# Side-chain edits to an antibody Fv directed at an archaeal nucleoside 2-deoxyribosyltransferase

The starting design was an antibody Fv that sat, mainly through its light chain, against a helix of an archaeal nucleoside 2-deoxyribosyltransferase and the loop and strand following it. All structures and binding effects described here were computed, and confirming them would take experiments.

Target sequence: MKKVFIGQAVTGQDIESLKKEMERVYSALSQAGYKPYSTLEEEGRNKFQKAGDWIRHAFETIDKHDIFLAIVRTEHRSEGMLMEIGYVLSKKKKLVLAINKNVKNSYLADVADEVIEWETLDELESKLEKLKI

Starting design: VH: EVQLQESGPSLVKPSQTLSLTCSVTGDSIKDKPWSWIRKFPGNKLEYMGYIRDEEDIYYHPSLKSRISITRDTSKNQYYLQLNSVTTEDTATYYCARFGLDYWGQGTSVTVSS VL: DIVLTQSPATLSVTPGDSVSLSCRASQSIIKILHWYQQKSHESPRLLIKYASRLESGIPSRFSGSGSGTDFTLSINSVETEDFGMYFCQQGYDLPLTFGGGTKLEIK

This is the structural model for those sequences.
């Protein structure tokens, strides 16, 4: 079963709401036959005193996964997610971009191997359930 | 409405090959994984494997040396082949969609001399 | 392999009683845990998917809860048609695995 690492902006989000949304994303990927993972599943984020240590840990985790799924909800640019995408591109891992239709100023679609456009969580869930990678 | 139906022999001799067919109606087998599961006497369920396509097939590690799962998309059927069976392979065999939301009726297979 | 441990093995109740069945996973499976009912001579029937999502056509007296490693199936006011075997199943990692089952029987 192919393993999917999910990257997304977390800073400034309502964490409890994001966790609930991600339960639907996890179930959609599981139904499509993939093993989902995101950093929201790690309790040890505060364990790292330096942001650089957290990012290097994320790179090690990405190395253990087959696919990187980037979820982009808004125009906000997450430094962590962009560094992870850069790492993914340099390692020639498959990059899938799930980008909200309202995001208009992003070059990420040009570098992704696959692009999923969505507007509502229902639409995103439906498209991920049918994902073939 | 998705329906699955198993077909094949109910009795197989030890050392022979068990061959089963799953016929699927109401959905296509082309684009999602389809599974085989068995239930032993004593109510133990074992996931045997799936086929999504010819490049994405999973076999349970304990069966890997003697199991084969194949498909024929033109007939909307997929198949189980289990080689070198013993009496410990006596079970009810089910086909199911990968999410295990739709199951066949099951076919009882006895391995006996 | 991810081991699912169901308890109790047998639950004897009178129709109208409310019951809870336990499933514990050997590691976190998030909420990728499903519940099935199997009556004699029938195939398994999906009741609850992803720990708490009631499958279409399943009576509302069935509910599920839990996340991580500890999961519960609840039946509010057991009916005579509810007697049979109940299995949990994890869909998180291969091989997919099942619990040993709980037999719900009439007292």

Residues are numbered sequentially along each chain. In CDR-L1, light Ile30 rested against target Tyr26 and Glu41, light Lys31 formed a salt bridge with target Glu23, and light Ile32 covered target Ser30 and Pro36. In CDR-L2, light Tyr50 and Arg53 hydrogen-bonded to target Ser27, and the arginine also paired with target Glu125. CDR-L3 reached target Ser30, Lys35 and Met1. Heavy Arg52 and Phe98 met target Ala32 and Gly33, respectively.

Each candidate was made from, and compared with, the best design up to that point, termed the template.

## 1. Heavy Pro33→Leu

Per the model, binding after heavy Pro33→Leu moved upward relative to the template. This CDR-H1 proline had made no stable contact, whereas leucine grazed target Ala32 and Gly33. A longer nonpolar side chain plausibly suited these small residues, which leave room for close approach. The edit was carried forward.

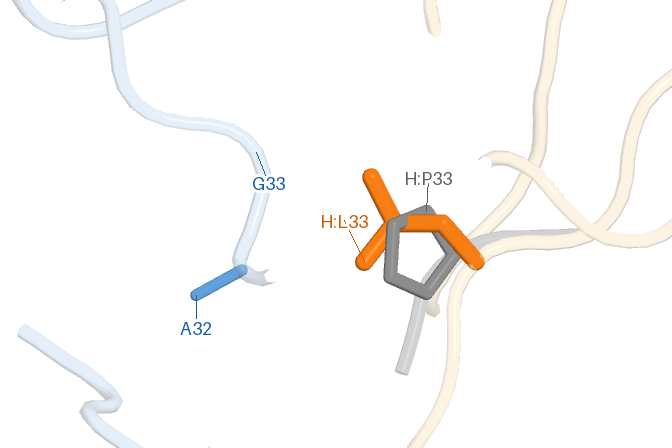
Heavy Pro33→Leu with target Ala32 and Gly33, showing the old side chain in gray, the new one in orange and target residues in blue. Here and below, any dashes link polar atoms that lie close in one sampled model; the text follows the consensus of the predictions, so the two can differ.

## 2. Light Tyr50→Glu

With light Tyr50→Glu in place, the binder was predicted to underperform the template. Tyrosine had lain against target Ser27 and hydrogen-bonded to its backbone. Glutamate still touched and bonded to that serine, suggesting that a hydrogen bond alone could not substitute for the broad, uncharged ring. Tyrosine was kept.

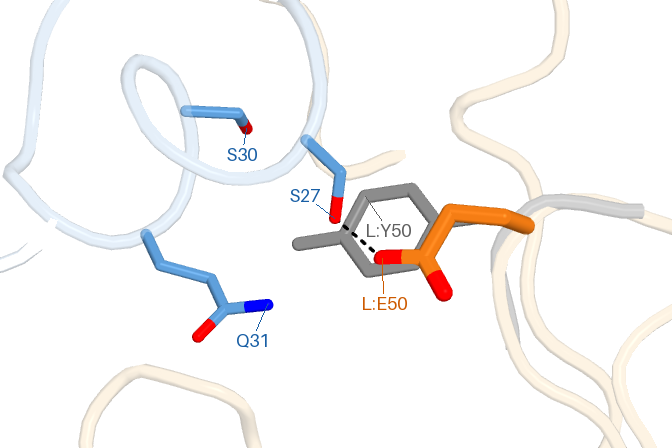
Light Tyr50→Glu with target Ser27, Ser30 and Gln31.

## 3. Light Ile32→Val

With light Ile32→Val, affinity for the target was expected to decrease sharply. Isoleucine had spanned target Ser30 and Pro36, and with valine the Fv could not be placed reliably. Valine is only one carbon smaller, so the fit between the target's helix and strand may have required the full reach of isoleucine. The edit was discarded.

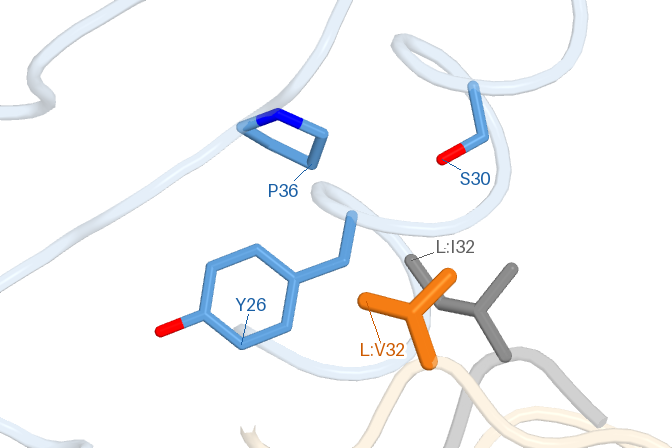
Light Ile32→Val with target Tyr26, Ser30 and Pro36.

## 4. Light Tyr92→Arg

Modelled binding after light Tyr92→Arg fell far below that of the template. The CDR-L3 tyrosine had leaned on target Lys35, while the candidate had no well-defined binding orientation. A ring can shelter the hydrocarbon stem of lysine, whereas arginine probably brought like charges together. The template was unchanged.

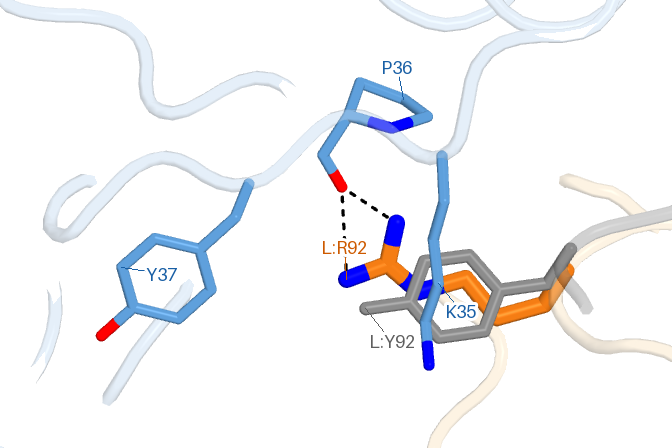
Light Tyr92→Arg with target Lys35, Pro36 and Tyr37.

## 5. Light Ile29→Val/Gly91→Pro/Leu96→Phe

Carrying light Ile29→Val/Gly91→Pro/Leu96→Phe, the binder outperformed the template in the prediction. Light position 29, in CDR-L1, had no lasting contact before or after. In CDR-L3, the backbone hydrogen bond of Gly91 to target Ser30 gave way to a faint touch from proline, while Phe96 settled against target Met1, which leucine had not engaged. Aromatic rings pair well with methionine, and this may have outweighed the lost bond, but no edit was tested separately. All three entered the template.

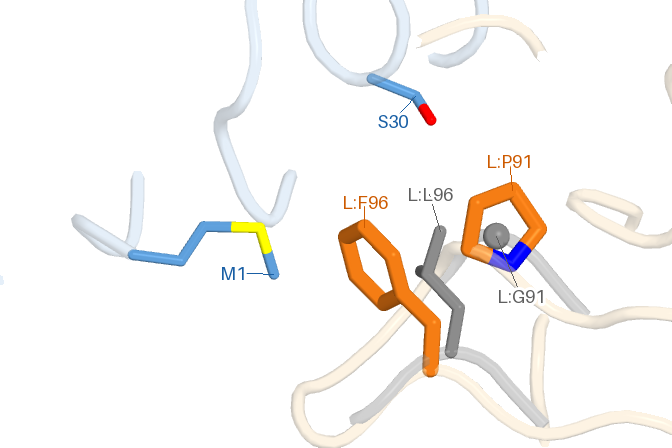
Light Gly91→Pro/Leu96→Phe with target Met1 and Ser30.

## 6. Heavy Asp53→Trp/light Tyr50→Gln/light Phe96→Lys

For heavy Asp53→Trp/light Tyr50→Gln/light Phe96→Lys, expected affinity decreased greatly. In the template, heavy Asp53 of CDR-H2 formed a salt bridge with target Lys132, light Tyr50 held target Ser27, and light Phe96 met target Met1. The edits removed that negative charge and both light-chain rings, and no dependable complex emerged. The loss could not be assigned to any one edit, and none was retained.

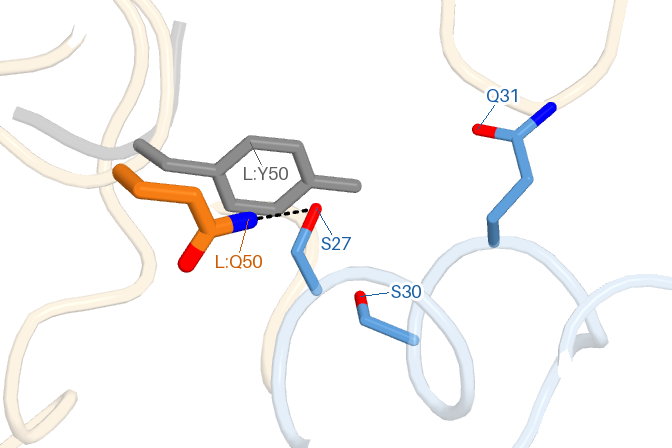
Light Tyr50→Gln with target Ser27, Ser30 and Gln31.

## 7. Heavy Leu33→Pro

After the reversion heavy Leu33→Pro, computed binding moved downward. Leucine had been brushing target Gln31, Ala32 and Gly33, and proline sustained none of these contacts. This agreed with candidate 1, although proline's restriction of the loop backbone may also have contributed. Leucine stayed.

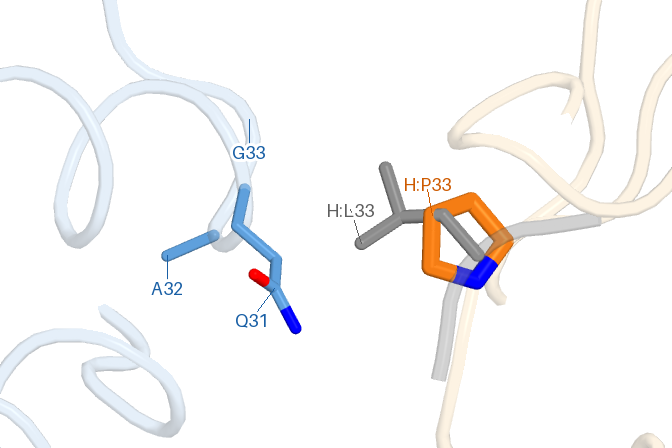
Heavy Leu33→Pro with target Gln31, Ala32 and Gly33.

## 8. Heavy Tyr50→Leu/light Ile32→Arg/light Tyr50→Lys

With heavy Tyr50→Leu/light Ile32→Arg/light Tyr50→Lys in place, the binder was predicted to trail the template by a wide margin. Heavy Tyr50, in CDR-H2, had skimmed target Met1, and the two light residues had engaged target Ser27, Ser30 and Pro36. The candidate's placement was uncertain. Two long cations were probably ill suited to this uncharged patch, though their effects were not isolated. The candidate was dropped.

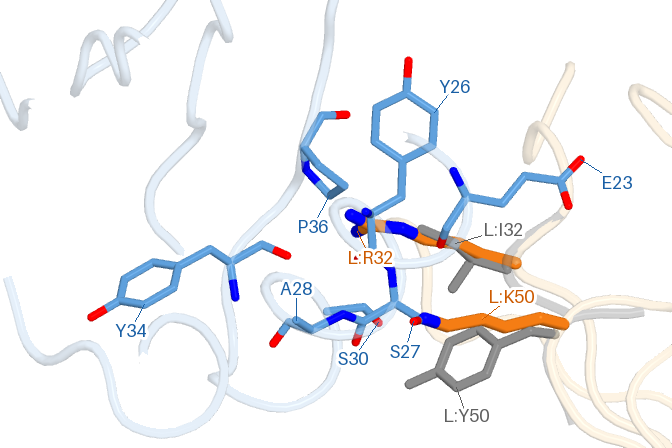
Light Ile32→Arg/Tyr50→Lys, superimposed on the template's pose, with target residues including Ser27, Ser30 and Pro36.

## 9. Light Ile32→Ser/Arg53→Leu/Pro91→Leu

In the case of light Ile32→Ser/Arg53→Leu/Pro91→Leu, predicted affinity decreased steeply. Light Ser32 lost the hold of isoleucine on target Ser30 and Pro36. Light Leu53 lay against target Glu23 where arginine had hydrogen-bonded to target Ser27, and the marginal contact of light position 91 shifted from target Ser30 to Met1.

Unedited residues also changed partners. Light Ile30 and Lys31 lost their packing against target Tyr26 and Glu23, respectively, and light Tyr50 exchanged its bond to target Ser27 for contact with Tyr26. Light Ser52 gained a hydrogen bond to target Glu23, and heavy Leu33 closed on target Ala32. The Fv had apparently slipped into a poorer fit, and the edits were rejected.

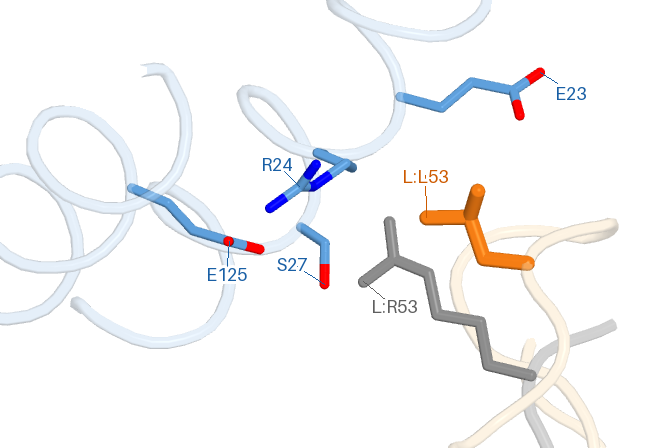
Light Arg53→Leu with target Glu23, Arg24, Ser27 and Glu125.

## 10. Heavy Tyr50→Asp

Per the model, binding after heavy Tyr50→Asp moved far downward. The glancing contact with target Met1 disappeared, as did the salt bridge between heavy Asp53 and target Lys132. Tyrosine may have supported the arrangement of CDR-H2, or the added negative charge may have disturbed it. Tyrosine was retained.

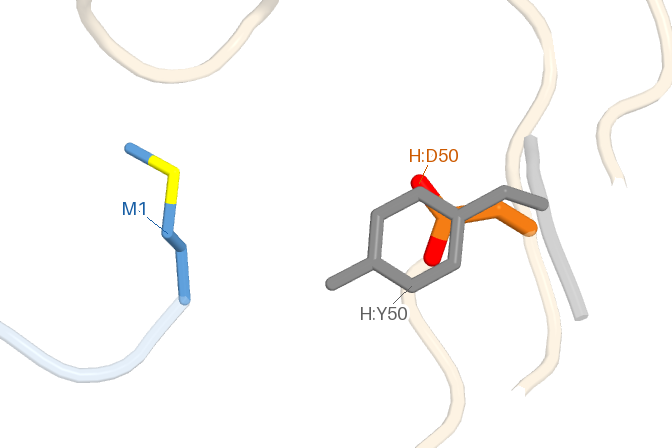
Heavy Tyr50→Asp with target Met1.

## 11. Light Tyr50→Leu

With light Tyr50→Leu in place, the modelled binder greatly underperformed the template. Leucine could not supply tyrosine's hydrogen bond to the backbone of target Ser27, and the complex was poorly determined. Together with the milder loss for glutamate, which kept a hydrogen bond, this suggested that both ring and hydroxyl mattered. The edit was set aside.

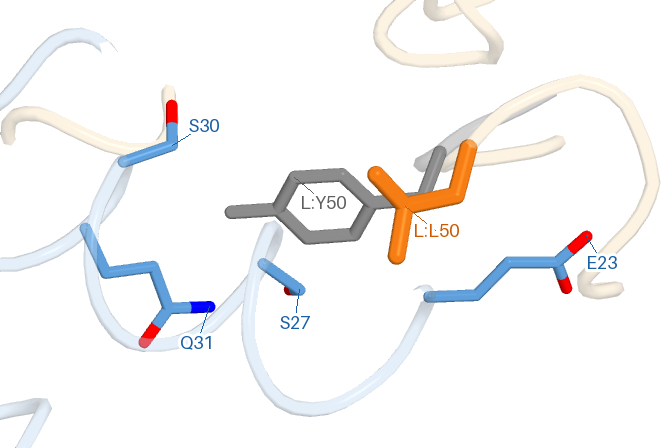
Light Tyr50→Leu with target Glu23, Ser27, Ser30 and Gln31.

## 12. Light Lys31→Arg

Following light Lys31→Arg, affinity was expected to drop sharply. Lysine had lain along target Glu23 and formed a salt bridge with it, but arginine yielded no trustworthy arrangement. Because the charge was conserved, the bulkier, planar guanidinium group was a possible cause. Lysine remained.

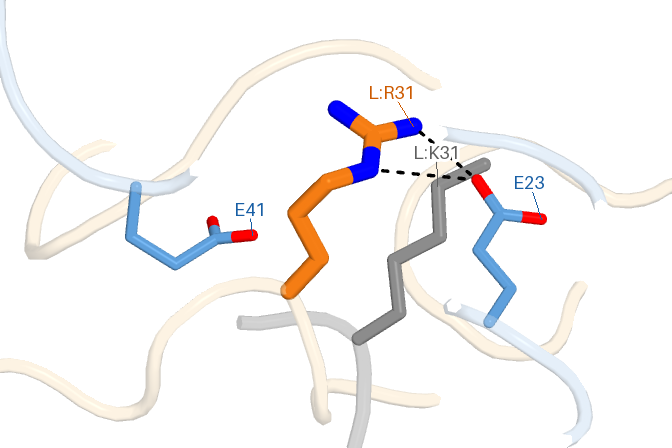
Light Lys31→Arg with target Glu23 and Glu41.

## 13. Heavy Leu33→Lys/light Tyr50→Asn/light Tyr92→Arg

Computed binding after heavy Leu33→Lys/light Tyr50→Asn/light Tyr92→Arg sank far below the template's. Heavy Leu33 had grazed target Gln31 through Gly33, light Tyr50 had held target Ser27, and light Tyr92 had covered target Lys35 and Pro36. The new contacts could not be established. Light Tyr92→Arg had been very damaging alone and might have sufficed here. No edit was adopted.

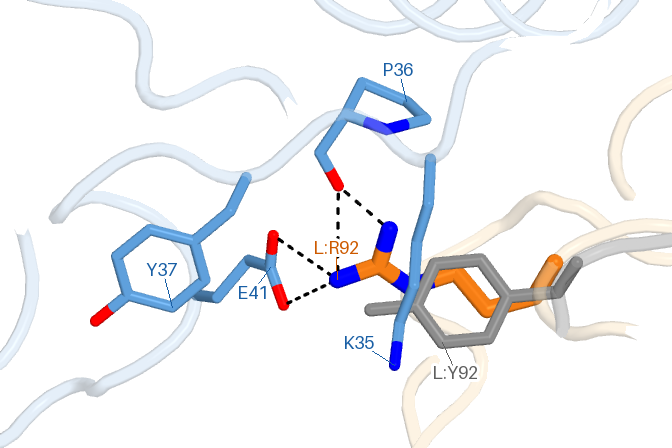
Light Tyr92→Arg with target Lys35, Pro36, Tyr37 and Glu41.

## 14. Light Ser52→Asn

With light Ser52→Asn in place, the binder was predicted to outperform the template. Neither residue at this CDR-L2 position touched the target consistently, and light Tyr92 lost its contact with target Pro36, so the contacts did not explain the gain. The edit was carried forward.

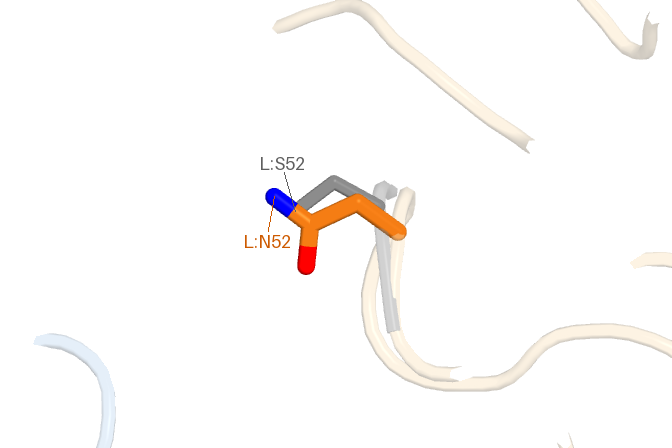
Light Ser52→Asn, with no target residue near enough to be drawn.

## Final design

Candidate 14 was the best design overall, combining heavy Pro33→Leu with light Ile29→Val/Ser52→Asn/Gly91→Pro/Leu96→Phe. Its predicted binding was far better than that of the starting design, and its interface was modelled with confidence.

Final sequence: VH: EVQLQESGPSLVKPSQTLSLTCSVTGDSIKDKLWSWIRKFPGNKLEYMGYIRDEEDIYYHPSLKSRISITRDTSKNQYYLQLNSVTTEDTATYYCARFGLDYWGQGTSVTVSS VL: DIVLTQSPATLSVTPGDSVSLSCRASQSVIKILHWYQQKSHESPRLLIKYANRLESGIPSRFSGSGSGTDFTLSINSVETEDFGMYFCQQPYDLPFTFGGGTKLEIK

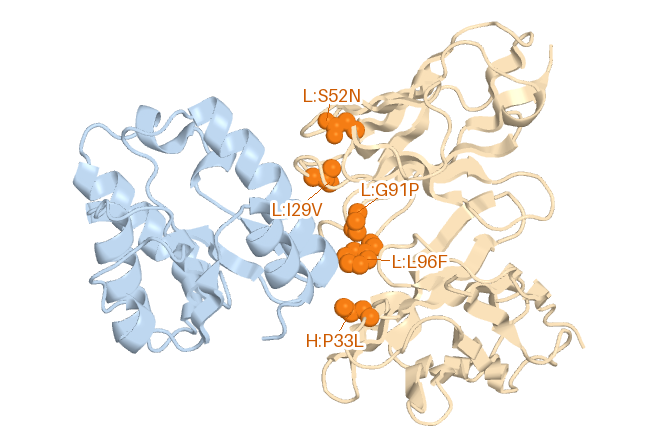
The final complex, with the target in pale blue, the binder in pale orange and side chains that differ from the start as orange spheres.

## What the predictions favored

Along the target helix, the predictions favored lysine at light 31 opposite target Glu23, isoleucine at light 32 over target Ser30 and Pro36, and a hydrogen-bonding aromatic, tyrosine, at light 50 against target Ser27. Target Lys35 was served by the ring of light Tyr92 and the negative charge of light Asp93. Light Asp93, Ile30, Arg53 and Leu94 and heavy Arg52, Asp53 and Phe98 all made contacts in the final interface but were never varied alone.

Around this core, the predictions favored leucine at heavy 33 near target Ala32 and Gly33, and aromatic residues near target Met1: heavy Tyr50 and, as part of a combined change, light Phe96. Asparagine at light 52 was preferred for reasons that remained unclear. They disfavored shortening light Ile32, replacing the interface tyrosines, placing a positive charge beside target Lys35, and treating arginine as interchangeable with light Lys31.